# Editing a minibinder against phosphohistidine phosphatase

The target was phosphohistidine phosphatase from Gordonibacter sp. 28C.

Target sequence: MPTKNSRTSKRAARKAATMAKVLVLVRHGKAQKRSADVPDELRALTEAGRKALAAHLPQALALLDVADGPDVAVLASPAVRTRQTADEVAKALGAGAPVDCESLFAQDAESFMQDVANASADIVVAVGHNPFAEELTERLCGARIGFSTGAMAAIELSEDTDDGTARLLWFVQGPRPRPSLKATALR

Starting binder: NEEDEEFLLRAAAIHIIQLIQENGGDPLLKEIKDLLKKYNISTMKEAMGFADKVKEMDAKDREELIKLFIEAFEEFGDDGDNAPVAIAALKKLQ

Structure prediction before any mutation:
């Protein structure tokens, strides 16, 4: 029968045995179109895009297997669309507020990997942009995967991760707006 | 390699679950949903086990699943070109 010491020891042993960190790269959800009147970093998610994320993320993020309560950090590029996406991620996970991450905005791989390494959490969910999400996934895992808006890839990092050696755990494409009734009916 | 094939099978199954969720009521996706449910695959988390389940799946069910996956990807789109490799991996199990 487990005791309080047994539960504490099991958590500590699991953490020690899983020294690897999981990085989840997320491309922001569907945003408003580019406009001469709005600076790019201020473009927000469309309401349909936000609703699609809210419906989609709980099941997709269940893939992270957080039942035992591993530490999760949510990092966001400091653009409106990425912060809004990170808010939906944090809500679906029950995680703390997202933290701005300048290296995601800059799409600077070396600085970003340092930010990931410095995060104390077991799982880092980083909400950013293409082409960075696609390029970093390919660099780390050797896999070329196209990210639509809202797509995410989970990557297992080890302490000795070199380029091409990280393991791609899973990939979930971004949610699509509900197709029109005409597309389904005409088939 | 075997690990790459297993990842692609999982990714295809996850995408099929996503299509089912986004297009509820479609008869083709309903058939896939019912077949996957027979093997206890109804969620994305359960689809993580797809590669192992499909190896143990009844041969007639596997043949039907391959046909239905092809039709679904043709009609609704696939997950970024993963479908051809996933279909090839499924066919190797026959």
């Amino acid at each position: 029968m487990p005791t309080k010491n047994s539960r504490t020891s099991k958590r500590a042993a699991r953490k020690a045995a899983t020294m690897a960190k999981v990085l989840v790269l997320v491309r922001h959800g569907k945003a408003q179109k580019r406009s001469a009147d709005v600076p790019d970093e201020l473009r927000a998610l469309t309401e349909a895009g936000r609703k699609a994320l809210a419906a989609h993320l709980p099941q997709a993020l269940a893939l992270l297997d957080v039942a035992d309560g591993p530490d999760v950090a949510v990092l966001a590029s400091p653009a409106v669309r990425t912060r809004q996406t990170a808010d939906e991620v944090a809500k679906a996970l029950g995680a703390g507020a997202p933290v701005d991450c300048e290296s995601l905005f800059a799409q600077d791989a070396e600085s970003f990997m340092q930010d990931v390494a410095n995060a104390s959490a077991d799982i880092v969910v980083a909400v950013g942009h293409n082409p960075f999400a696609e390029e970093l996934t390919e660099r780390l895992c050797g896999a070329r995967i196209g990210f639509s808006t809202g797509a995410m890839a989970a990557i297992e990092l080890s302490e000795d991760t070199d380029d091409g050696t990280a393991r791609l755990l899973w990939f979930v494409q971004g949610p699509r707006p509900r197709p029109s009734l005409k597309a389904t009916a005409l088939r | 390699n075997e690990e790459d094939e297993e990842f692609l099978l999982r990714a295809a199954a996850i995408h099929i679950i996503q299509l089912i969720q986004e297009n509820g009521g479609d008869p083709l996706l309903k058939e896939i949903k019912d077949l996957l449910k027979k093997y206890n695959i109804s969620t994305m988390k359960e689809a993580m086990g797809f590669a192992d389940k499909v190896k143990e799946m009844d041969a007639k069910d596997r043949e039907e699943l391959i046909k239905l996956f092809i039709e679904a990807f043709e009609e609704f789109g696939d997950d970024g070109d993963n479908a051809p490799v996933a279909i090839a991996a499924l066919k190797k199990l026959q």

All structures were computed rather than measured, and every verdict on binding is a prediction drawn from a modeled interface.

## Valine in place of Asn23, threonine in place of Met44

The binder with Val23 and Thr44 was predicted to bind far more weakly than the starting sequence, which remained the working design. Its loop residue Asn23 had only grazed target Pro179, whereas Met44, in its third helix, had packed against target Gln59, Ala60, Leu63 and Val172. The mutant had no reliable pose. Losing that packing was a plausible cause, though the edits were not separated.

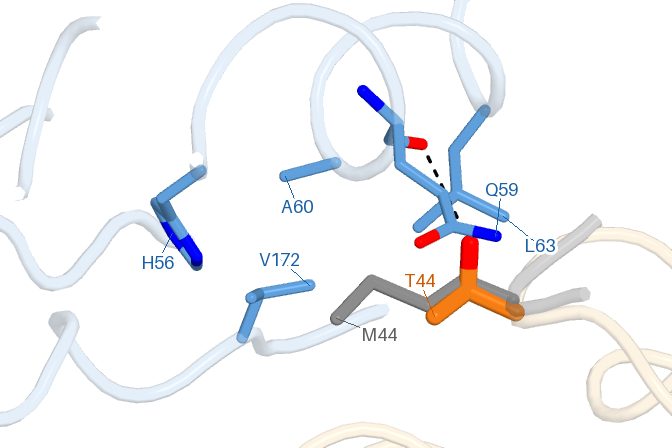
Threonine in place of Met44 near target Gln59, Ala60 and Val172, with the old side chain gray, the new one orange and target residues blue. These views use one predicted model apiece and draw its polar contacts as dashes; only those that persist from model to model count as bonds in the text.

## Isoleucine in place of Gln18, glutamate in place of Asp79

This pair was predicted to improve binding and was carried forward. In the binder's first helix, Ile18 kept glutamine's packing on target His56 but gave up its hydrogen bonds to the backbone of target Gln173 and Gly174. Glu79 brushed target Ser148, Gln173 and Arg176, where aspartate had made no steady contact. Binder Met44 and Met48 lost their packing on target Leu63. Neither edit could be credited alone.

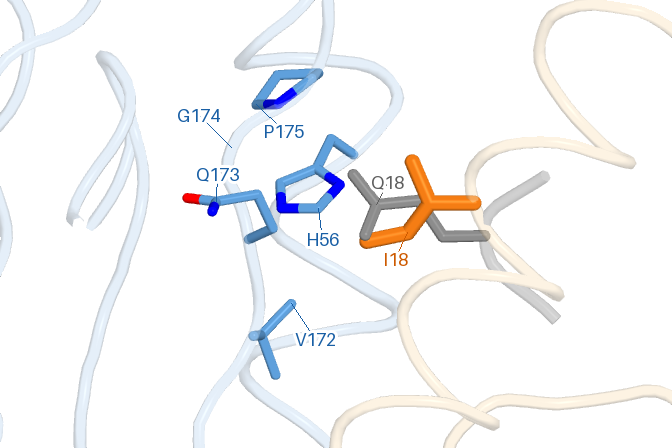
Isoleucine in place of Gln18, with target His56, Gln173 and Gly174.

## Leucine in place of Met44

Against the working design, the Leu44 mutant was predicted to be far worse. Leucine still packed on target Gln59 and Ala60 but lost Val172 and a backbone hydrogen bond to Gln59. New contacts elsewhere, with target Arg176 and Lys182, did not compensate. Hydrophobicity alone seemed insufficient, perhaps because branched leucine lacks methionine's reach.

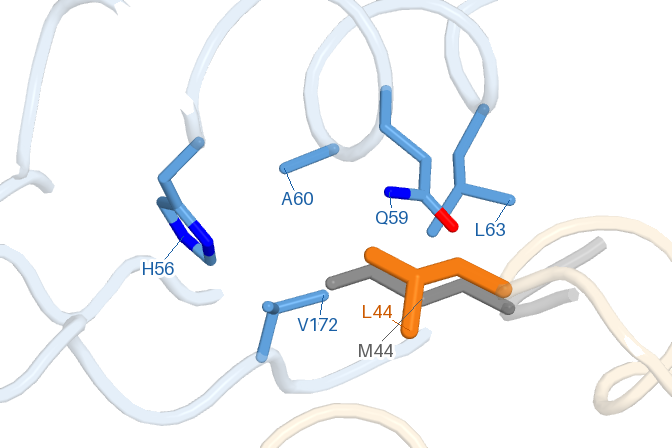
Leucine in place of Met44, with target Gln59, Ala60 and Val172.

## Tyrosine in place of Thr43

Predicted affinity for the Tyr43 mutant fell sharply, and no dependable pose emerged. Thr43, in the binder loop just before Met44, had only skimmed target Gln59, so contacts explained little. Threonine often caps the start of a helix, a role tyrosine might have filled poorly.

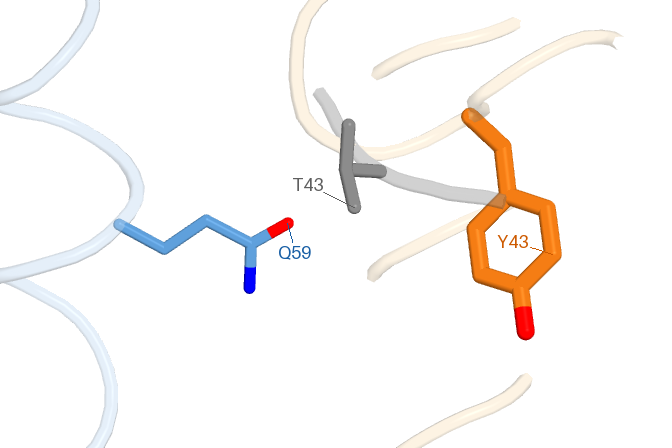
Tyrosine in place of Thr43, laid onto the earlier design's pose beside target Gln59.

## Valine in place of Leu19 and of Phe76

The computed binding outlook for the two valines was strongly negative. Binder position 19 made no steady contact before or after. In the fourth helix, Phe76 had grazed target Arg176, and Val76 formed a backbone hydrogen bond to it. Despite other gains, binder Met44 lost target Val172, possibly because the smaller side chains unsettled the helices.

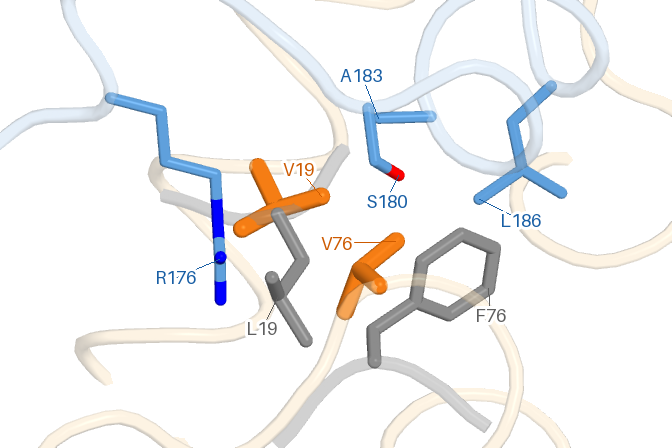
Valine in place of Phe76 and Leu19, with target Arg176, Ser180, Ala183 and Leu186.

## Serine in place of Ile17, lysine in place of Met44

The binder with Ser17 and Lys44 was a far weaker predicted hit and could not be placed with confidence. Ile17 had made only glancing contact with target Gln59. Lysine put a charge where methionine had packed on target Ala60 and Val172, which was probably costly, but either edit could have been responsible.

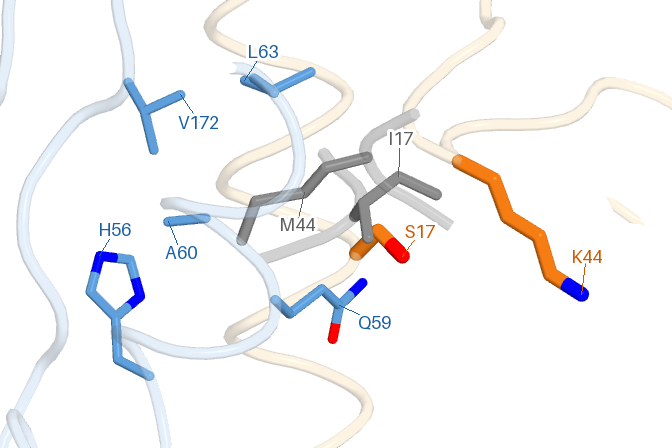
Lysine in place of Met44 and serine in place of Ile17, with target Gln59, Ala60 and Val172.

## Leucine in place of Glu79

Leu79 was expected to weaken binding. Of glutamate's light contacts with target Ser148, Gln173 and Arg176, only the one with Gln173 remained. An acidic loop residue may have suited this polar, arginine-bearing patch better.

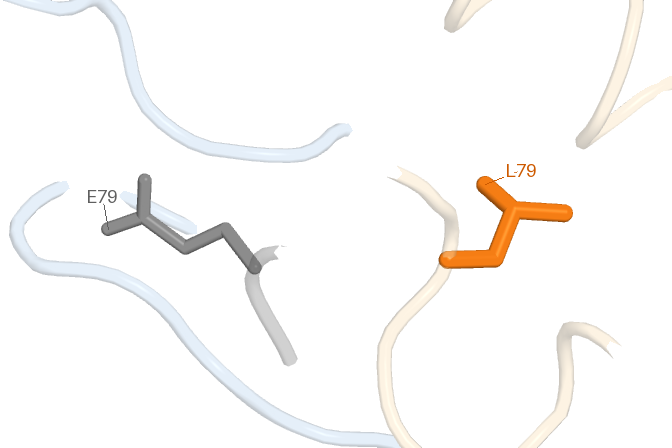
Leucine in place of Glu79, with the old binder laid onto the new pose and no target residue close enough to draw.

## Tryptophan in place of Leu19

Compared with the working design, the Trp19 mutant was predicted to be worse. Tryptophan reached target Leu181 from a position that had lacked steady contact. Binder Gly80 also gained a backbone hydrogen bond to target Gln173, and binder Asp81 a salt bridge with target Arg176. These gains left the decline unexplained.

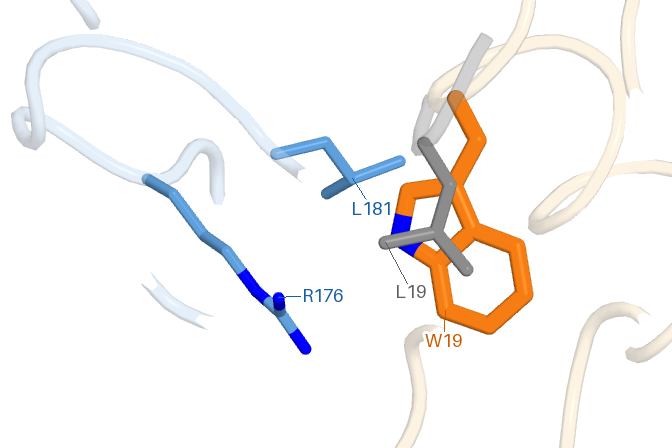
Tryptophan in place of Leu19, with target Arg176 and Leu181.

## Serine in place of Met44

Predicted affinity dropped steeply with Ser44. Serine hydrogen-bonded to target Gln59 and touched Leu63, but no longer packed on Gln59, Ala60 or Val172. Binder Ile14 and His15 also lost target Val172 and Gln173, respectively. New polar contacts apparently could not replace nonpolar bulk.

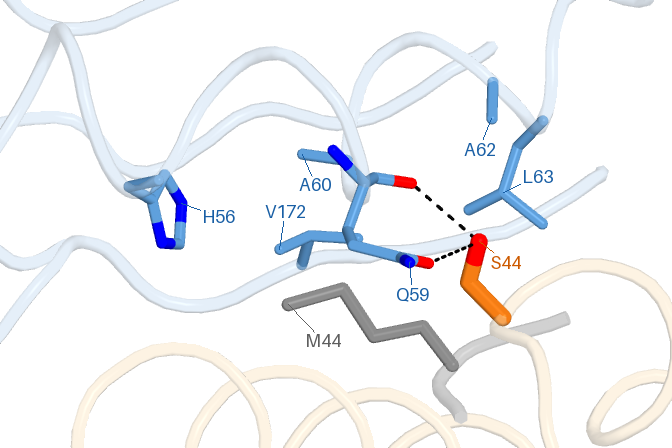
Serine in place of Met44, with target Gln59, Ala60, Leu63 and Val172.

## Asparagine in place of Ile17

The outlook for Asn17 was much weaker predicted binding, with no trustworthy pose. Since isoleucine had scarcely met target Gln59, its value may have lain in supporting the binder's own fold. That would also fit the earlier mutant carrying polar Ser17.

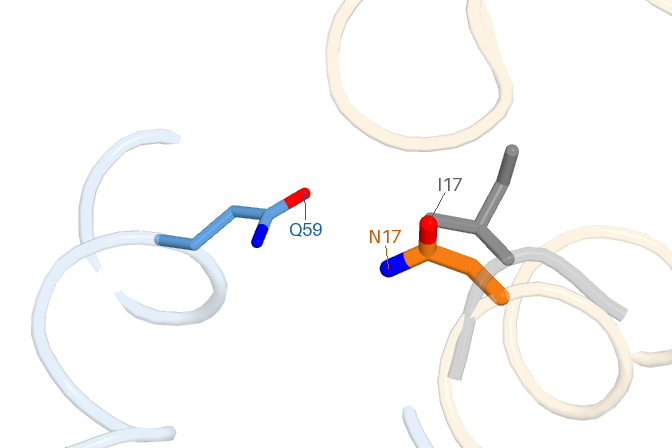
Asparagine in place of Ile17, laid onto the earlier design's pose beside target Gln59.

## Proline in place of Ile18, tryptophan in place of Glu79

The binder with Pro18 and Trp79 was predicted to be weaker than the working design. Proline lost the packing on target His56, and tryptophan merely brushed target Gln173 and Arg176. The pose shifted, with binder Phe7 leaving target Ile145 and Phe171, although binder His15 picked up Phe171. Proline may have distorted the first helix, but its effect was not isolated.

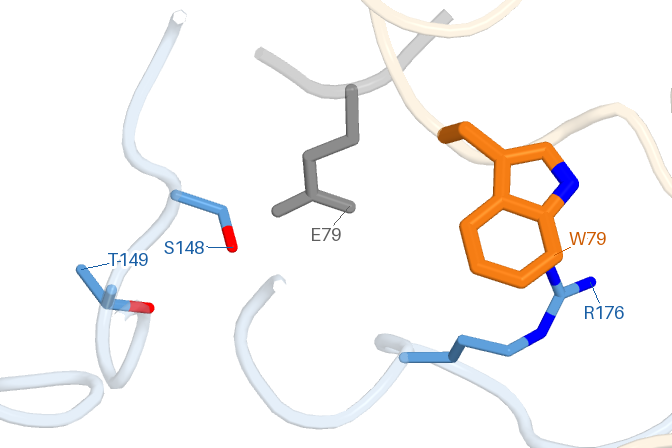
Tryptophan in place of Glu79, with target Ser148, Thr149 and Arg176.

## Leucine in place of Gly25

Leu25 left predicted binding about the same and was not kept. It packed on target Leu181 from a binder loop where glycine had made no steady contact. As with Trp19, reaching that residue brought no predicted benefit.

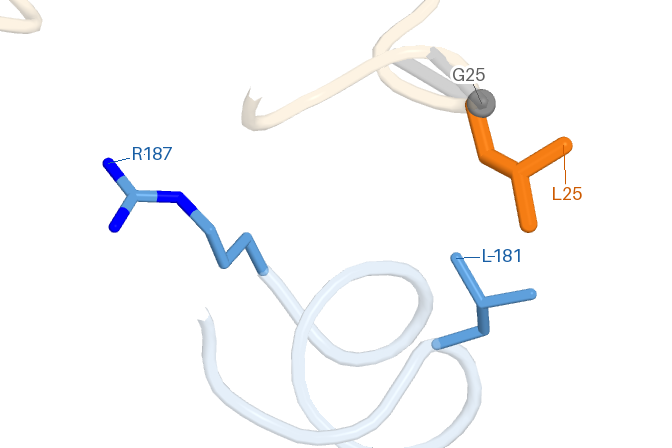
Leucine in place of Gly25, with target Leu181 and Arg187.

## Tyrosine in place of Lys45

Set against the working design, the Tyr45 mutant was predicted to be much worse. Lys45, in the binder's third helix, had packed on target Leu63. The pose moved, and tyrosine only grazed target Leu168. A rigid ring may have fitted poorly where a flexible chain had lain.

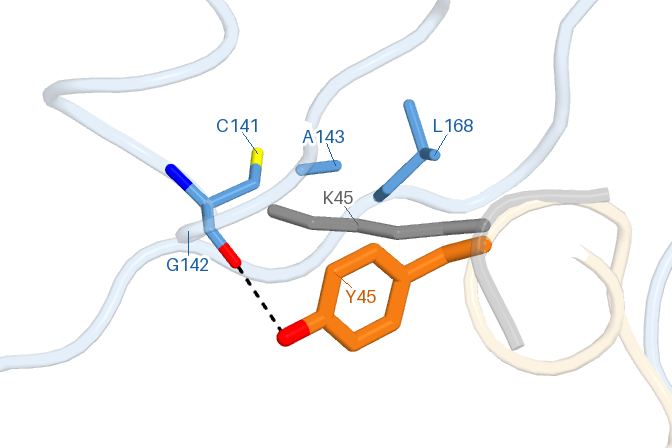
Tyrosine in place of Lys45, with the old binder laid onto the new pose near target Cys141 and Leu168.

## Histidine in place of Arg10, glycine in place of Asn82

Predicted affinity for this double mutant went down greatly. Arg10, in the binder's first helix, had hydrogen-bonded to the backbone of target Leu169. Asn82, in a loop, had packed on target Gly146 and hydrogen-bonded to its backbone. Neither shorter replacement held a steady contact, and either loss could have mattered.

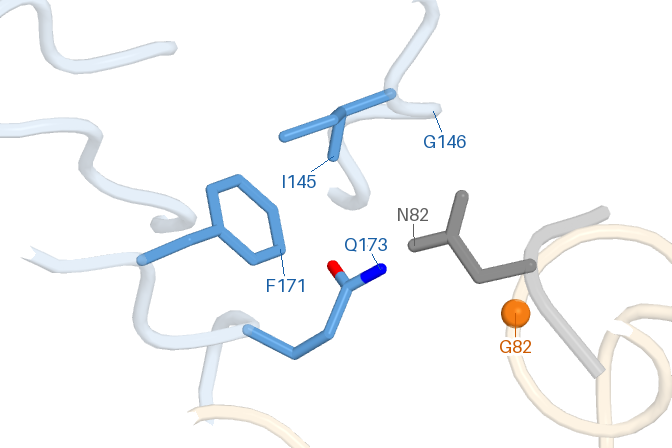
Glycine in place of Asn82, with target Ile145, Gly146, Phe171 and Gln173.

## Arginine in place of Glu22

The modeled binding outlook for Arg22 was negative. Like glutamate, it hydrogen-bonded from the first helix to the backbone of target Arg176, and it added a bond to that of Pro177. However, the packing on Arg176 disappeared, perhaps because like charges repelled.

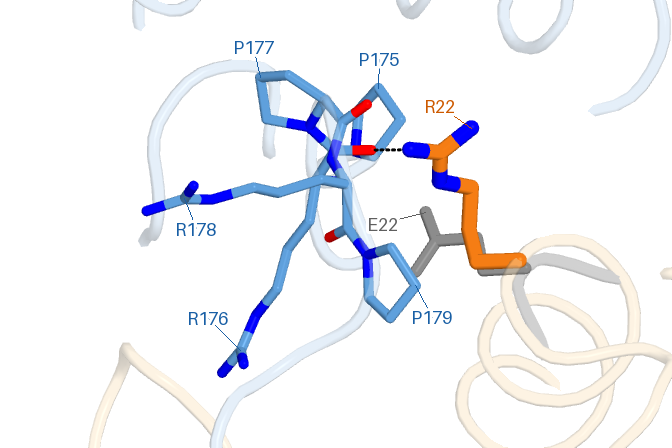
Arginine in place of Glu22, with target Pro175, Arg176, Pro177 and Arg178.

## Phenylalanine in place of Met44

The binder with Phe44 was a stronger predicted hit and became the working design. The ring kept methionine's packing on target Gln59, Ala60 and Val172 and added His56. The backbone hydrogen bond to Gln59 went, as did binder Arg10's bond to target Leu169. A large nonpolar side chain apparently bridged the target's helix and strand in a way that leucine and serine had not.

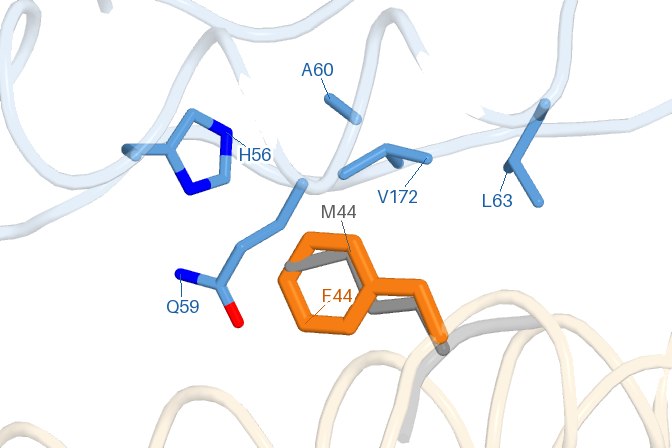
Phenylalanine in place of Met44, with target His56, Gln59, Ala60 and Val172.

## Alanine in place of Phe7, lysine in place of Asn82

Together, Ala7 and Lys82 were predicted to worsen binding and were not kept. Phe7, in the binder's first helix, had covered target Ile145, Leu168, Leu169, Trp170 and Phe171, but alanine retained only Leu168. Lys82 packed on target Gly146, Ser148 and Gln173 without asparagine's hydrogen bond. The pose shifted, and binder Leu8 and Ala11 took up target Ile145 and Phe171, respectively. Losing the ring probably hurt, though lysine may have contributed.

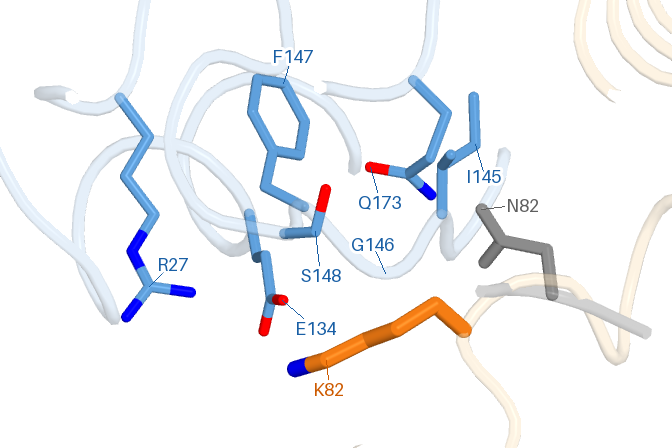
Lysine in place of Asn82, with target Gly146, Ser148 and Gln173.

## The final design

The best design carried Ile18, Phe44 and Glu79. It was predicted to bind far better than the starting sequence, with a confidently modeled interface.

Final binder: NEEDEEFLLRAAAIHIIILIQENGGDPLLKEIKDLLKKYNISTFKEAMGFADKVKEMDAKDREELIKLFIEAFEEFGDEGDNAPVAIAALKKLQ

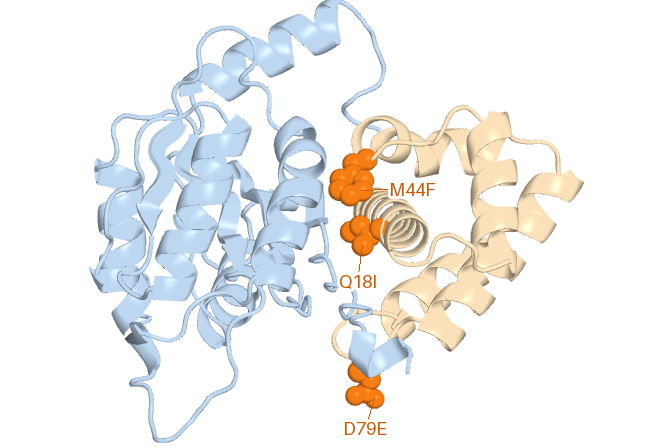
The final complex, with the target pale blue, the binder pale orange and side chains that differ from the start as orange spheres.

## What this target wanted from a binder

The predictions favored large nonpolar side chains against the target's strand and neighboring helix. The clearest case was binder position 44, where phenylalanine spanned target His56, Gln59, Ala60 and Val172. Binder Phe7 covered target Ile145 and Leu168 through Phe171, while binder Ile14, Ile18 and Met48 packed on target Val172, His56 and Trp170, respectively.

Around target Arg176, the predictions favored acidic residues: binder Glu22 and Glu79 outperformed their replacements, and Asp81 formed a salt bridge. Binder Asn82 supplied a hydrogen bond to the backbone of target Gly146, though it was never edited alone.

The models argued against leucine or small or polar residues at binder position 44, polar residues at 17, tyrosine at 43 or 45, and a positive charge at 22. Reaching for target Leu181 offered no predicted gain.